# A helical minibinder against nucleoside 2-deoxyribosyltransferase

The target is a bacterial nucleoside 2-deoxyribosyltransferase, with the sequence: MTVFFATSKRFYQEAEQIVNLIKNYGVIVYHPYFHLNPEAVDADPELKSRVTRQHFPEIDNSKIFYALLPKGYIGCSVTIELAYAYAKGKKIVVSEEPTEYAIRPMVLEVCNPKQFIARFKKT

The starting binder is a 65-residue miniprotein: QEPSPPENQEEAIELLILAAKKMLQNPGDDDEDESDRILLQMVLEEFEEMGFDVSEVLAIIKSAQ

Modelled complex:
Amino acid sequence: MTVFFATSKRFYQEAEQIVNLIKNYGVIVYHPYFHLNPEAVDADPELKSRVTRQHFPEIDNSKIFYALLPKGYIGCSVTIELAYAYAKGKKIVVSEEPTEYAIRPMVLEVCNPKQFIARFKKT
Amino acid sequence: QEPSPPENQEEAIELLILAAKKMLQNPGDDDEDESDRILLQMVLEEFEEMGFDVSEVLAIIKSAQ
């Protein structure tokens, strides 16, 4: 099972906890760089371009695009990534119902982090 | 000649329109920078290569300049 994990930088602390738990169950997860200084990455266009270029093959290789959307918040970057994943026919799973109406029809499943982690605990 | 039509084109384009509008909502904001522009440009190139019509998204970006 391969998961592309997406969220806004403001939620990286929560996201890291979730990612670490599902990785312990043998899940292959592509995820943001939680420990890099996000502002330093955004201020360096060449570094941002390299990090961004990695997202597309990782989405292509995933089966599930999982977006962590606390209170339904979705930022610009995650919206763009979700659009790409949806165009590539990936299963779109979100942690909470998005506040943006345009995104709701594309969501295959709403699955909070506890439920998502539990999906991989079997055996 | 039976290529799959581009799936989800209209919905995916609507999301890029939404993203472009989010970028416009915060012009010059420190939380909004060149990285989202680069990401959008890359995805537009991928969609165009897939045969999607990206003209509406491009028009929104041009209107912000």

The site centres on the target helix running from Cys76 to Lys88. The binder's first helix lies against it and reaches target Glu100, Ile103 and Met106, while its second helix covers the side toward target Thr52, Arg53 and Phe56. All structures and binding outcomes here are computed predictions, not experimental measurements.

## 1. Positions 39 and 43

If leucine 39 to methionine and valine 43 to alanine are introduced into the binder, predicted binding improves. Met39 keeps most of leucine's partners, including target Phe56 and Ile80. Ala43 gives up target Ile80 and Tyr84 but retains Phe56. A flexible chain beside a smaller neighbour may let the helix settle more comfortably, though neither replacement is tested alone. This variant becomes the running best.

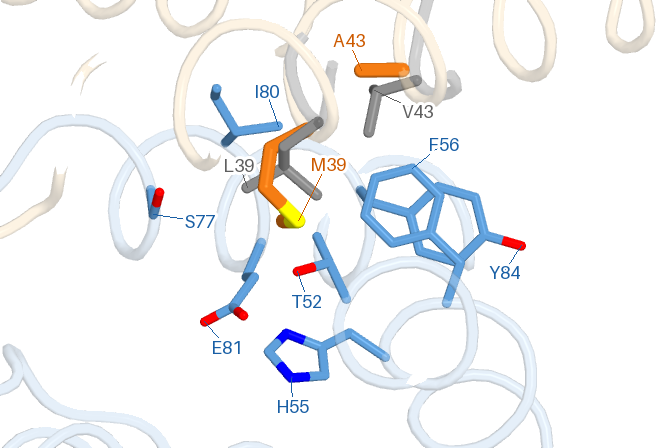
Leucine 39 to methionine and valine 43 to alanine near target Phe56, Ile80 and Tyr84, with old side chains gray, new ones orange and target residues blue. Throughout, dashed lines are the polar contacts of just the one model drawn; the discussion ignores those that don't recur across predictions.

## 2. Positions 11, 42 and 46

With glutamate 11 to arginine, methionine 42 to glutamate and glutamate 46 to leucine in place, the binder is expected to bind better. Each keeps its predecessor's partners, so chemistry may be the explanation. Leu46 offers a hydrophobic surface to target Phe56 and Tyr84, and Glu42 brings negative charge beside target Arg53. Arg11 still hydrogen-bonds to target Tyr86. All three are carried forward.

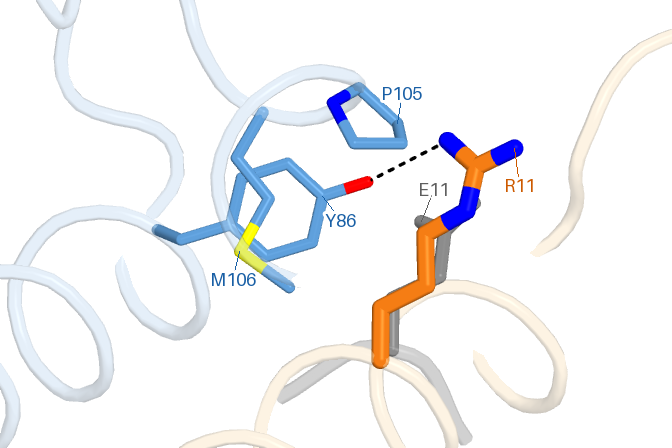
Glutamate 11 to arginine beside target Tyr86, Pro105 and Met106.

## 3. Positions 8, 11 and 32

Relative to the running best, asparagine 8 to isoleucine, arginine 11 to isoleucine and glutamate 32 to serine give about the same predicted binding. Both isoleucines rest against target Tyr86 but cannot hydrogen-bond to it, while Ser32 gains a hydrogen bond to target Lys48. Nonpolar contact may be an adequate substitute around the tyrosine. The variant is not kept.

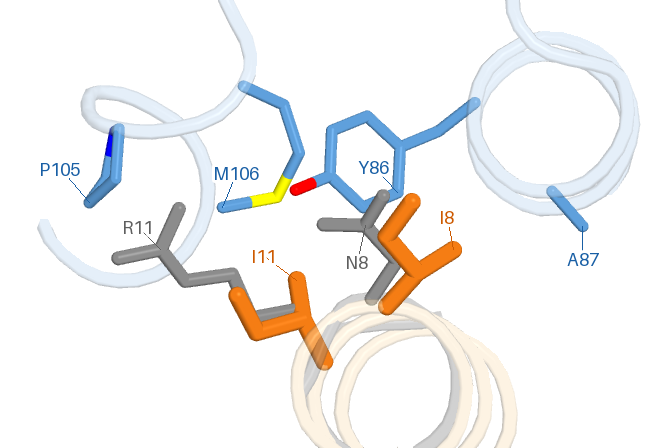
Arginine 11 to isoleucine and asparagine 8 to isoleucine around target Tyr86 and Met106.

## 4. Positions 42, 47 and 52

Changing glutamate 42 to glutamine, phenylalanine 47 to tyrosine and phenylalanine 52 to histidine makes predicted binding far weaker. Gln42 and Tyr47 form hydrogen bonds to the target backbone, but Tyr47 loses phenylalanine's packing on target Ala83, Tyr84 and Ala87, and His52 leaves Ala87 too. The new bonds apparently cannot repay the loss of hydrophobic cover.

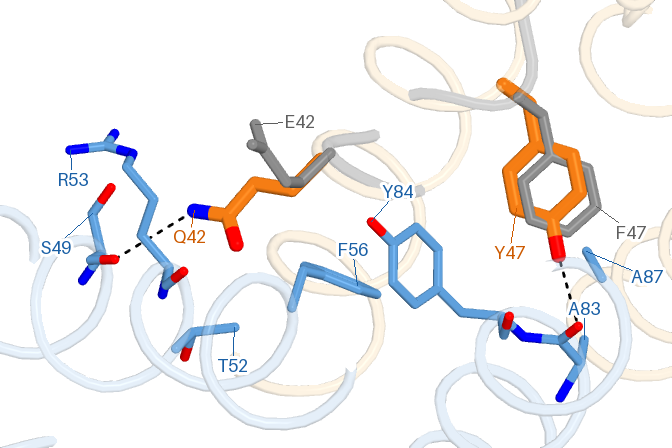
Glutamate 42 to glutamine and phenylalanine 47 to tyrosine with target Arg53, Ala83, Tyr84 and Ala87.

## 5. Positions 15 and 32

If leucine 15 to valine and glutamate 32 to arginine are introduced, computed binding stays about the same. Val15 no longer reaches target Thr79 or Leu82 but remains against Ala83, Ala102, Ile103 and Met106, suggesting that a smaller hydrophobic residue can serve here. Arg32 finds no lasting partner. Neither is adopted.

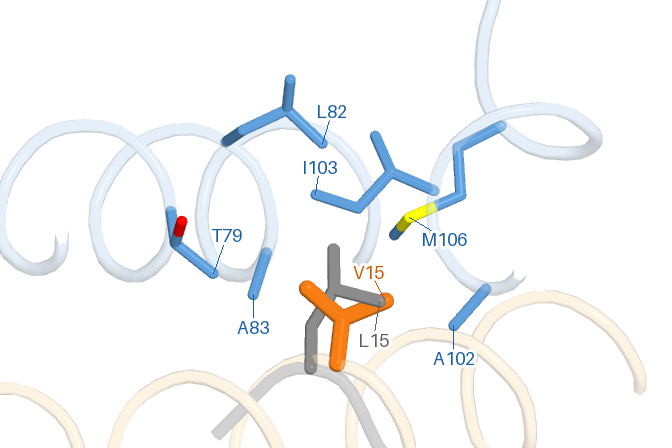
Leucine 15 to valine among target Thr79, Leu82, Ala83, Ile103 and Met106.

## 6. Positions 12, 18 and 42

With alanine 12 to valine, leucine 18 to lysine and glutamate 42 to aspartate, the binder is predicted to bind much as before. Lys18 forms a salt bridge with target Glu100, Asp42 forms one with target Arg53, and Val12 extends to target Tyr86. Meanwhile the first helix loses contact with target Ile80, Ile103's neighbourhood is less well covered, and the gains and losses may cancel. The running best stands.

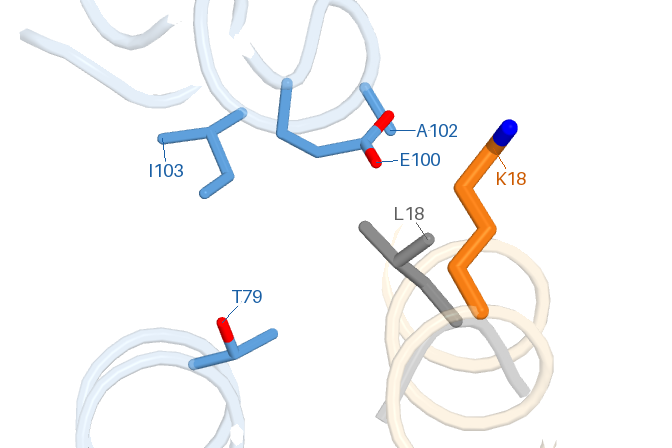
Leucine 18 to lysine near target Glu100, Ala102 and Ile103.

## 7. Positions 38 and 39

Compared with the running best, isoleucine 38 to lysine and methionine 39 to glutamine are predicted to bind about equally well. Lys38 abandons target Ser49 and Thr52. Gln39, similar in length to methionine, still lies against target Phe56 and Ile80 and adds hydrogen bonds to Ser77 and Glu81. This partly polar pocket seems able to satisfy an amide. The pair is set aside.

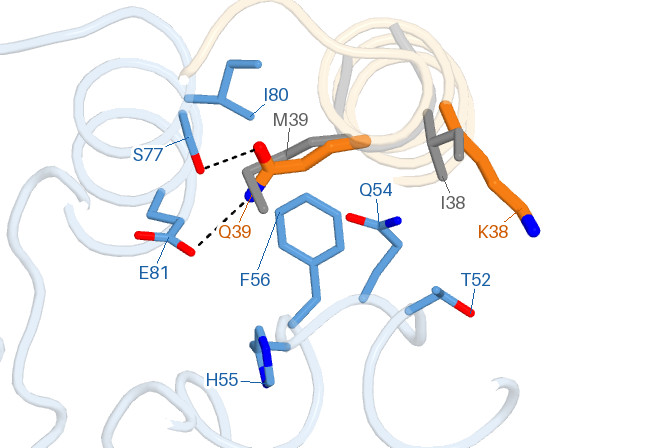
Methionine 39 to glutamine and isoleucine 38 to lysine with target Thr52, Phe56, Ser77, Ile80 and Glu81.

## 8. Positions 19 and 25

Changing alanine 19 to valine and glutamine 25 to asparagine makes little difference to predicted binding. Val19 adds target Cys76 to alanine's contacts with Thr79 and Ile80. However, binder Lys22 loses its hydrogen bond to the backbone of target Ile74, and binder Leu18 slips off target Ile103, perhaps offsetting the gain. Position 25 stays clear of the target. The running best is unchanged.

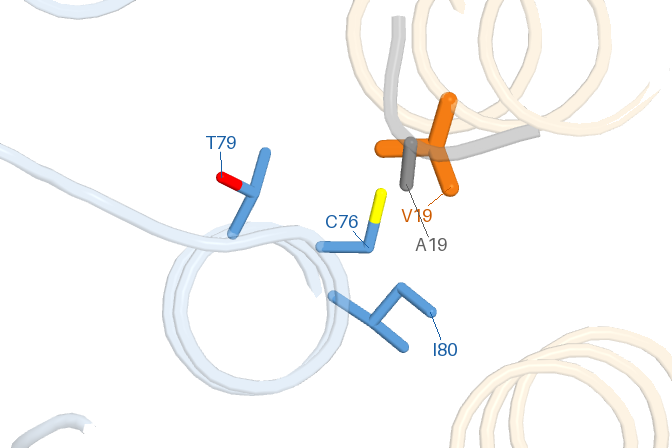
Alanine 19 to valine against target Cys76, Thr79 and Ile80.

## 9. Positions 35, 42 and 46

If serine 35 to threonine, glutamate 42 to glycine and leucine 46 to alanine are introduced, modelled binding holds roughly steady. Thr35 and Gly42 only graze the target, and Ala46 keeps target Tyr84 but loses Phe56. Binder Glu45 now pairs with target Arg53, and binder Asp31 hydrogen-bonds to target Ser77, which may compensate. The variant is not retained.

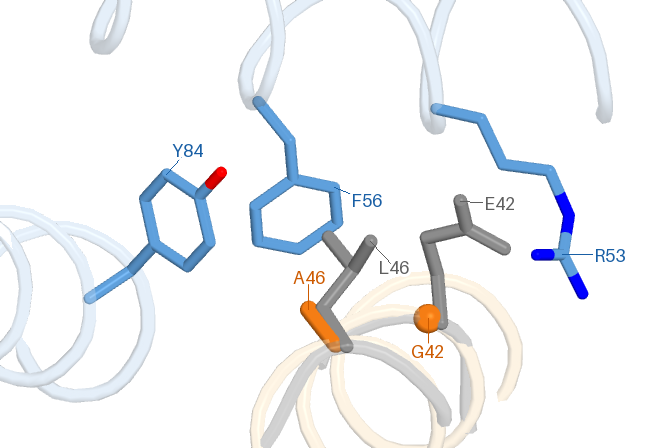
Glutamate 42 to glycine and leucine 46 to alanine beside target Arg53, Phe56 and Tyr84.

## 10. Positions 11, 12 and 16

With arginine 11 to histidine, alanine 12 to phenylalanine and leucine 16 to glutamate, the binder is expected to bind far worse. Glu16 loses leucine's hold on target Ile80 and Ala83, a surface poorly suited to charge. His11 loses target Met106 and the hydrogen bond to Tyr86. Phe12 reaches target Ala83 but may crowd binder Phe47, which leaves target Ala87. Any of these could contribute.

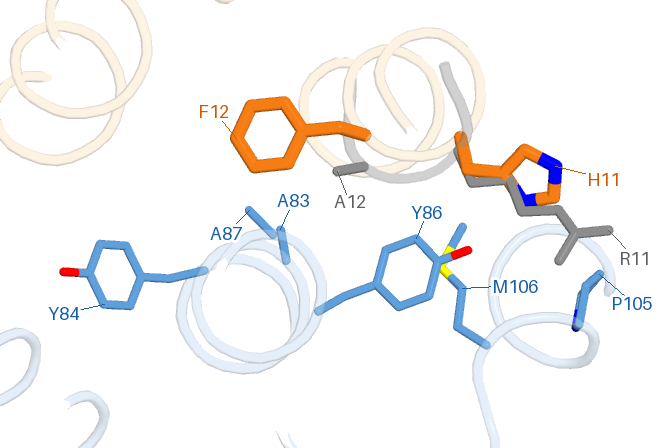
Alanine 12 to phenylalanine and arginine 11 to histidine near target Ala83, Tyr86, Ala87 and Met106.

## 11. Positions 11, 15 and 34

Against the running best, arginine 11 to tyrosine, leucine 15 to lysine and glutamate 34 to aspartate give weaker predicted binding. Lys15 hydrogen-bonds to the backbone of target Ala102, but places a charge by Ile103 and Met106, probably a cost that valine avoided. Binder positions 8 and 11 both lose hydrogen bonds to target Tyr86, and the shorter Asp34 scarcely reaches target Lys48.

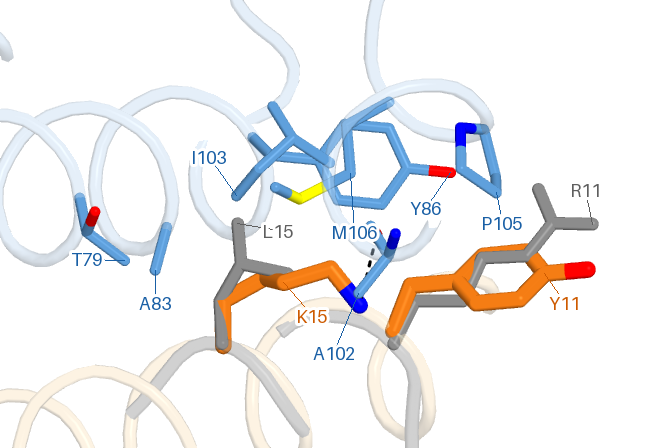
Leucine 15 to lysine and arginine 11 to tyrosine with target Tyr86, Ala102, Ile103 and Met106.

## 12. Positions 36 and 42

Changing aspartate 36 to glutamate and glutamate 42 to aspartate leaves predicted binding essentially level. The longer Glu36 stays on target Cys76 but loses the hydrogen bond to Ser77, while binder Asp42 gains a salt bridge with target Arg53. One polar interaction may simply replace another. Neither replacement is kept.

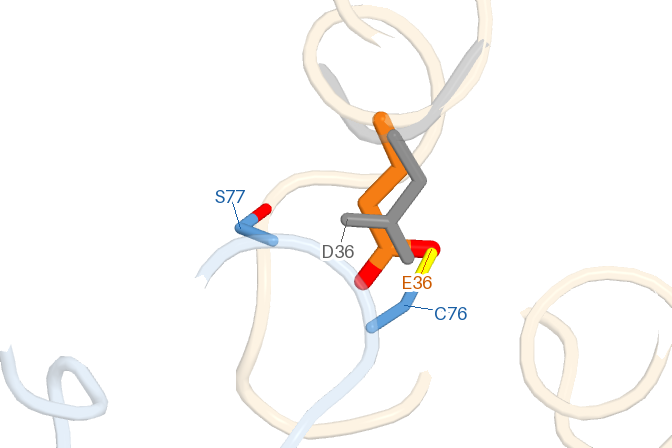
Aspartate 36 to glutamate beside target Cys76 and Ser77.

## 13. Positions 14, 40 and 47

If glutamate 14 to tryptophan, leucine 40 to valine and phenylalanine 47 to tryptophan are introduced, predicted binding weakens greatly. Trp14 gains target Ala102 and Val40 still meets target Ile80. Trp47 loses target Ala87, however, and binder Leu16 comes away from target Ala83. The larger ring and shorter valine may disturb how the two binder helices sit together on the target.

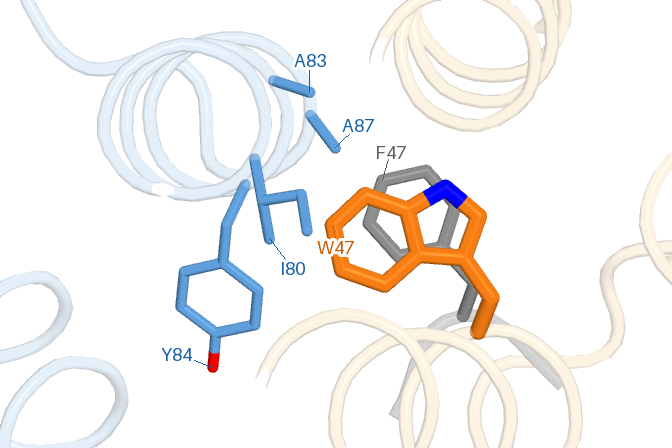
Phenylalanine 47 to tryptophan near target Ala83, Tyr84 and Ala87.

## 14. Positions 36, 40 and 42

With aspartate 36 to valine, leucine 40 to valine and glutamate 42 to aspartate, the binder is predicted to bind worse. Val36 cannot hydrogen-bond to target Ser77, and this time binder Asp42 makes only glancing contact with target Arg53. Val40 remains on target Ile80, but binder Leu16 loses target Ile80 and Ala83. Since Leu16 also loses contact in variant 13, Leu40 may help support it.

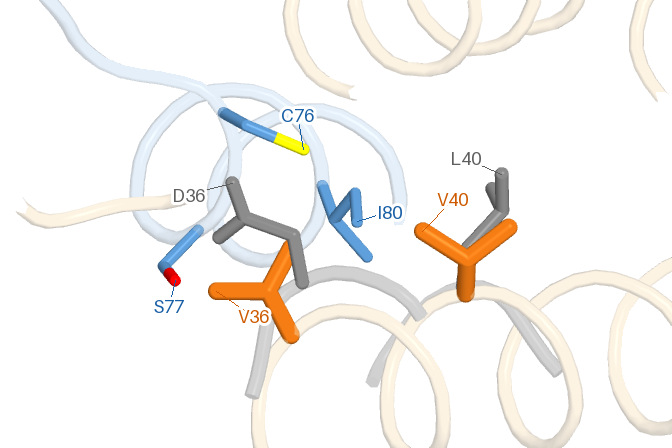
Aspartate 36 to valine and leucine 40 to valine with target Cys76, Ser77 and Ile80.

## 15. Positions 6, 8 and 19

Relative to the running best, proline 6 to glutamate, asparagine 8 to arginine and alanine 19 to valine give better predicted binding. Arg8 hydrogen-bonds to the backbone of target Tyr86 and extends to Gly89, at the end of the target helix. Val19 again adds target Cys76, while Glu6 makes no stable contact. Val19 brought no net gain in variant 8, so its companions probably contribute. This variant becomes the running best.

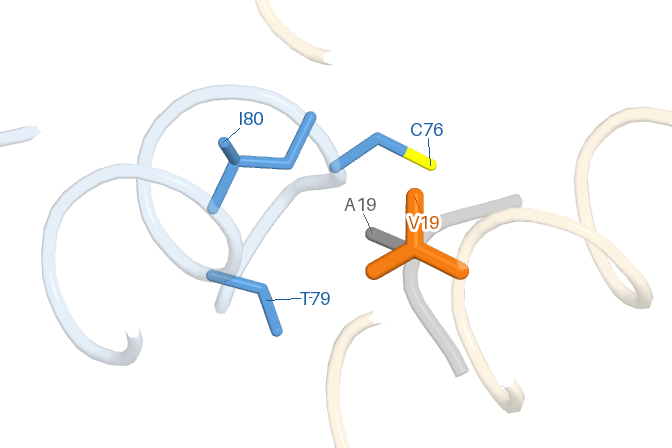
Alanine 19 to valine with target Cys76, Thr79 and Ile80.

## 16. Positions 18, 43 and 52

Changing leucine 18 to valine, alanine 43 to leucine and phenylalanine 52 to tryptophan makes computed binding weaker. Leu43 reaches target Ile80 and Tyr84, as the original valine did, but binder Met39 loses target Phe56. Bulk at 43 may therefore displace a useful neighbour. Val18 only brushes target Glu100, and Trp52 gains nothing beyond target Ala87.

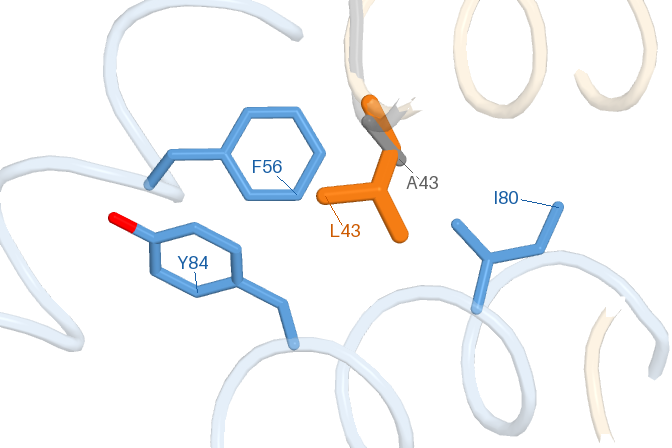
Alanine 43 to leucine among target Phe56, Ile80 and Tyr84.

## 17. Positions 8, 39 and 47

If arginine 8 to lysine, methionine 39 to glycine and phenylalanine 47 to valine are introduced, predicted binding falls sharply. Gly39 vacates the pocket formed by target Thr52, Phe56, Ser77, Ile80 and Glu81, and glycine also tends to destabilize helices. Val47 loses target Ala87, and Lys8 loses the backbone hydrogen bond to target Tyr86. The damage is plausibly shared.

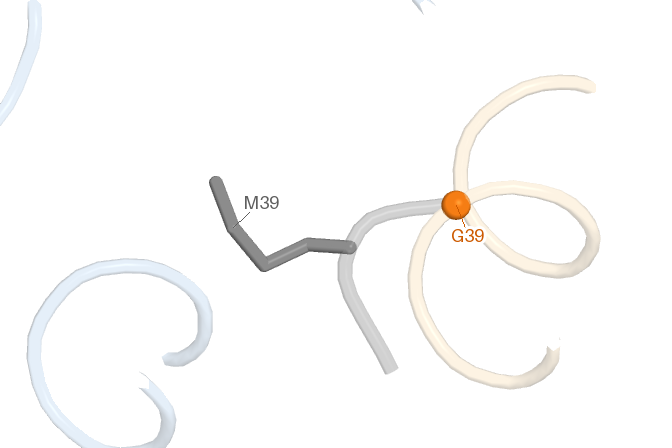
Methionine 39 to glycine, with the old binder laid onto the new pose and no target residue close enough to draw.

## 18. Positions 22, 35 and 40

With lysine 22 to isoleucine, serine 35 to aspartate and leucine 40 to threonine, the binder is expected to bind far worse. Asp35 forms salt bridges with target Lys9 and Lys48 but also approaches the like-charged target Asp42. Thr40 all but loses target Ile80, and Ile22 only skims target Cys76. Charge repulsion and lost hydrophobic packing may outweigh the salt bridges.

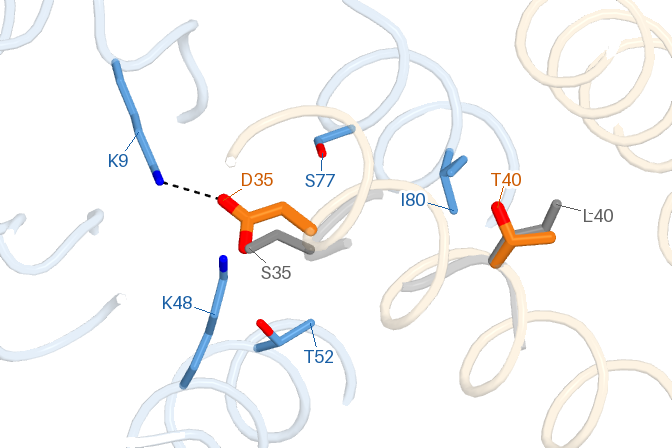
Serine 35 to aspartate and leucine 40 to threonine with target Lys9, Lys48 and Ile80.

## The resulting design

The best design is variant 15, which also carries the replacements of variants 1 and 2. It is predicted to bind far better than the starting binder, and its interface is modelled with confidence.

Its sequence is: QEPSPEERQERAIELLILVAKKMLQNPGDDDEDESDRIMLQEALELFEEMGFDVSEVLAIIKSAQ

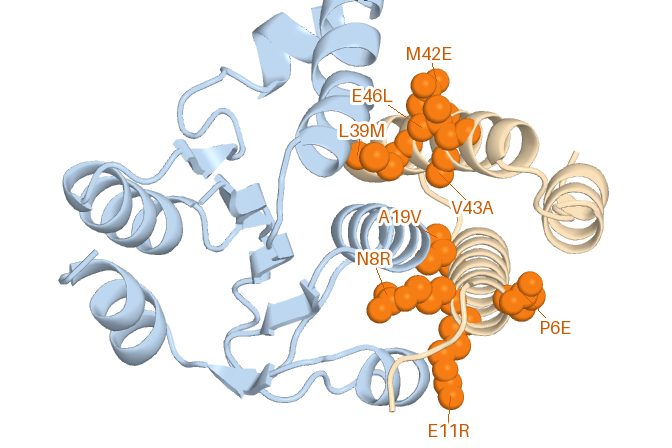
The whole final complex, with the target pale blue, the binder pale orange and side chains that differ from the start as orange spheres.

## What the target asks of a binder

The predictions favor close hydrophobic cover of target Ile80, Ala83, Tyr84 and Ala87, supplied chiefly by binder Leu16, Leu40 and Phe47. Every variant that replaces one of these fares worse, though always alongside other replacements. Binder position 15 suits leucine or valine against target Ile103 and Met106. Position 39 suits a long neutral chain, methionine or glutamine, reaching target Phe56 and Ile80, with a small alanine beside it at 43.

The edges are more permissive. The favored design has arginines at 8 and 11 around target Tyr86, valine at 19 by target Cys76, aspartate at 36 bonded to target Ser77, glutamate at 42 facing target Arg53 and leucine at 46 on target Phe56 and Tyr84. Each of these positions tolerates an alternative in some variant.

The predictions argue against charge at binder positions 15 and 16, shorter side chains at 40, glycine at 39, bulk at 43 and departures from phenylalanine at 47 or 52. An added hydrogen bond or salt bridge is not expected to improve binding when it comes at the expense of the central packing.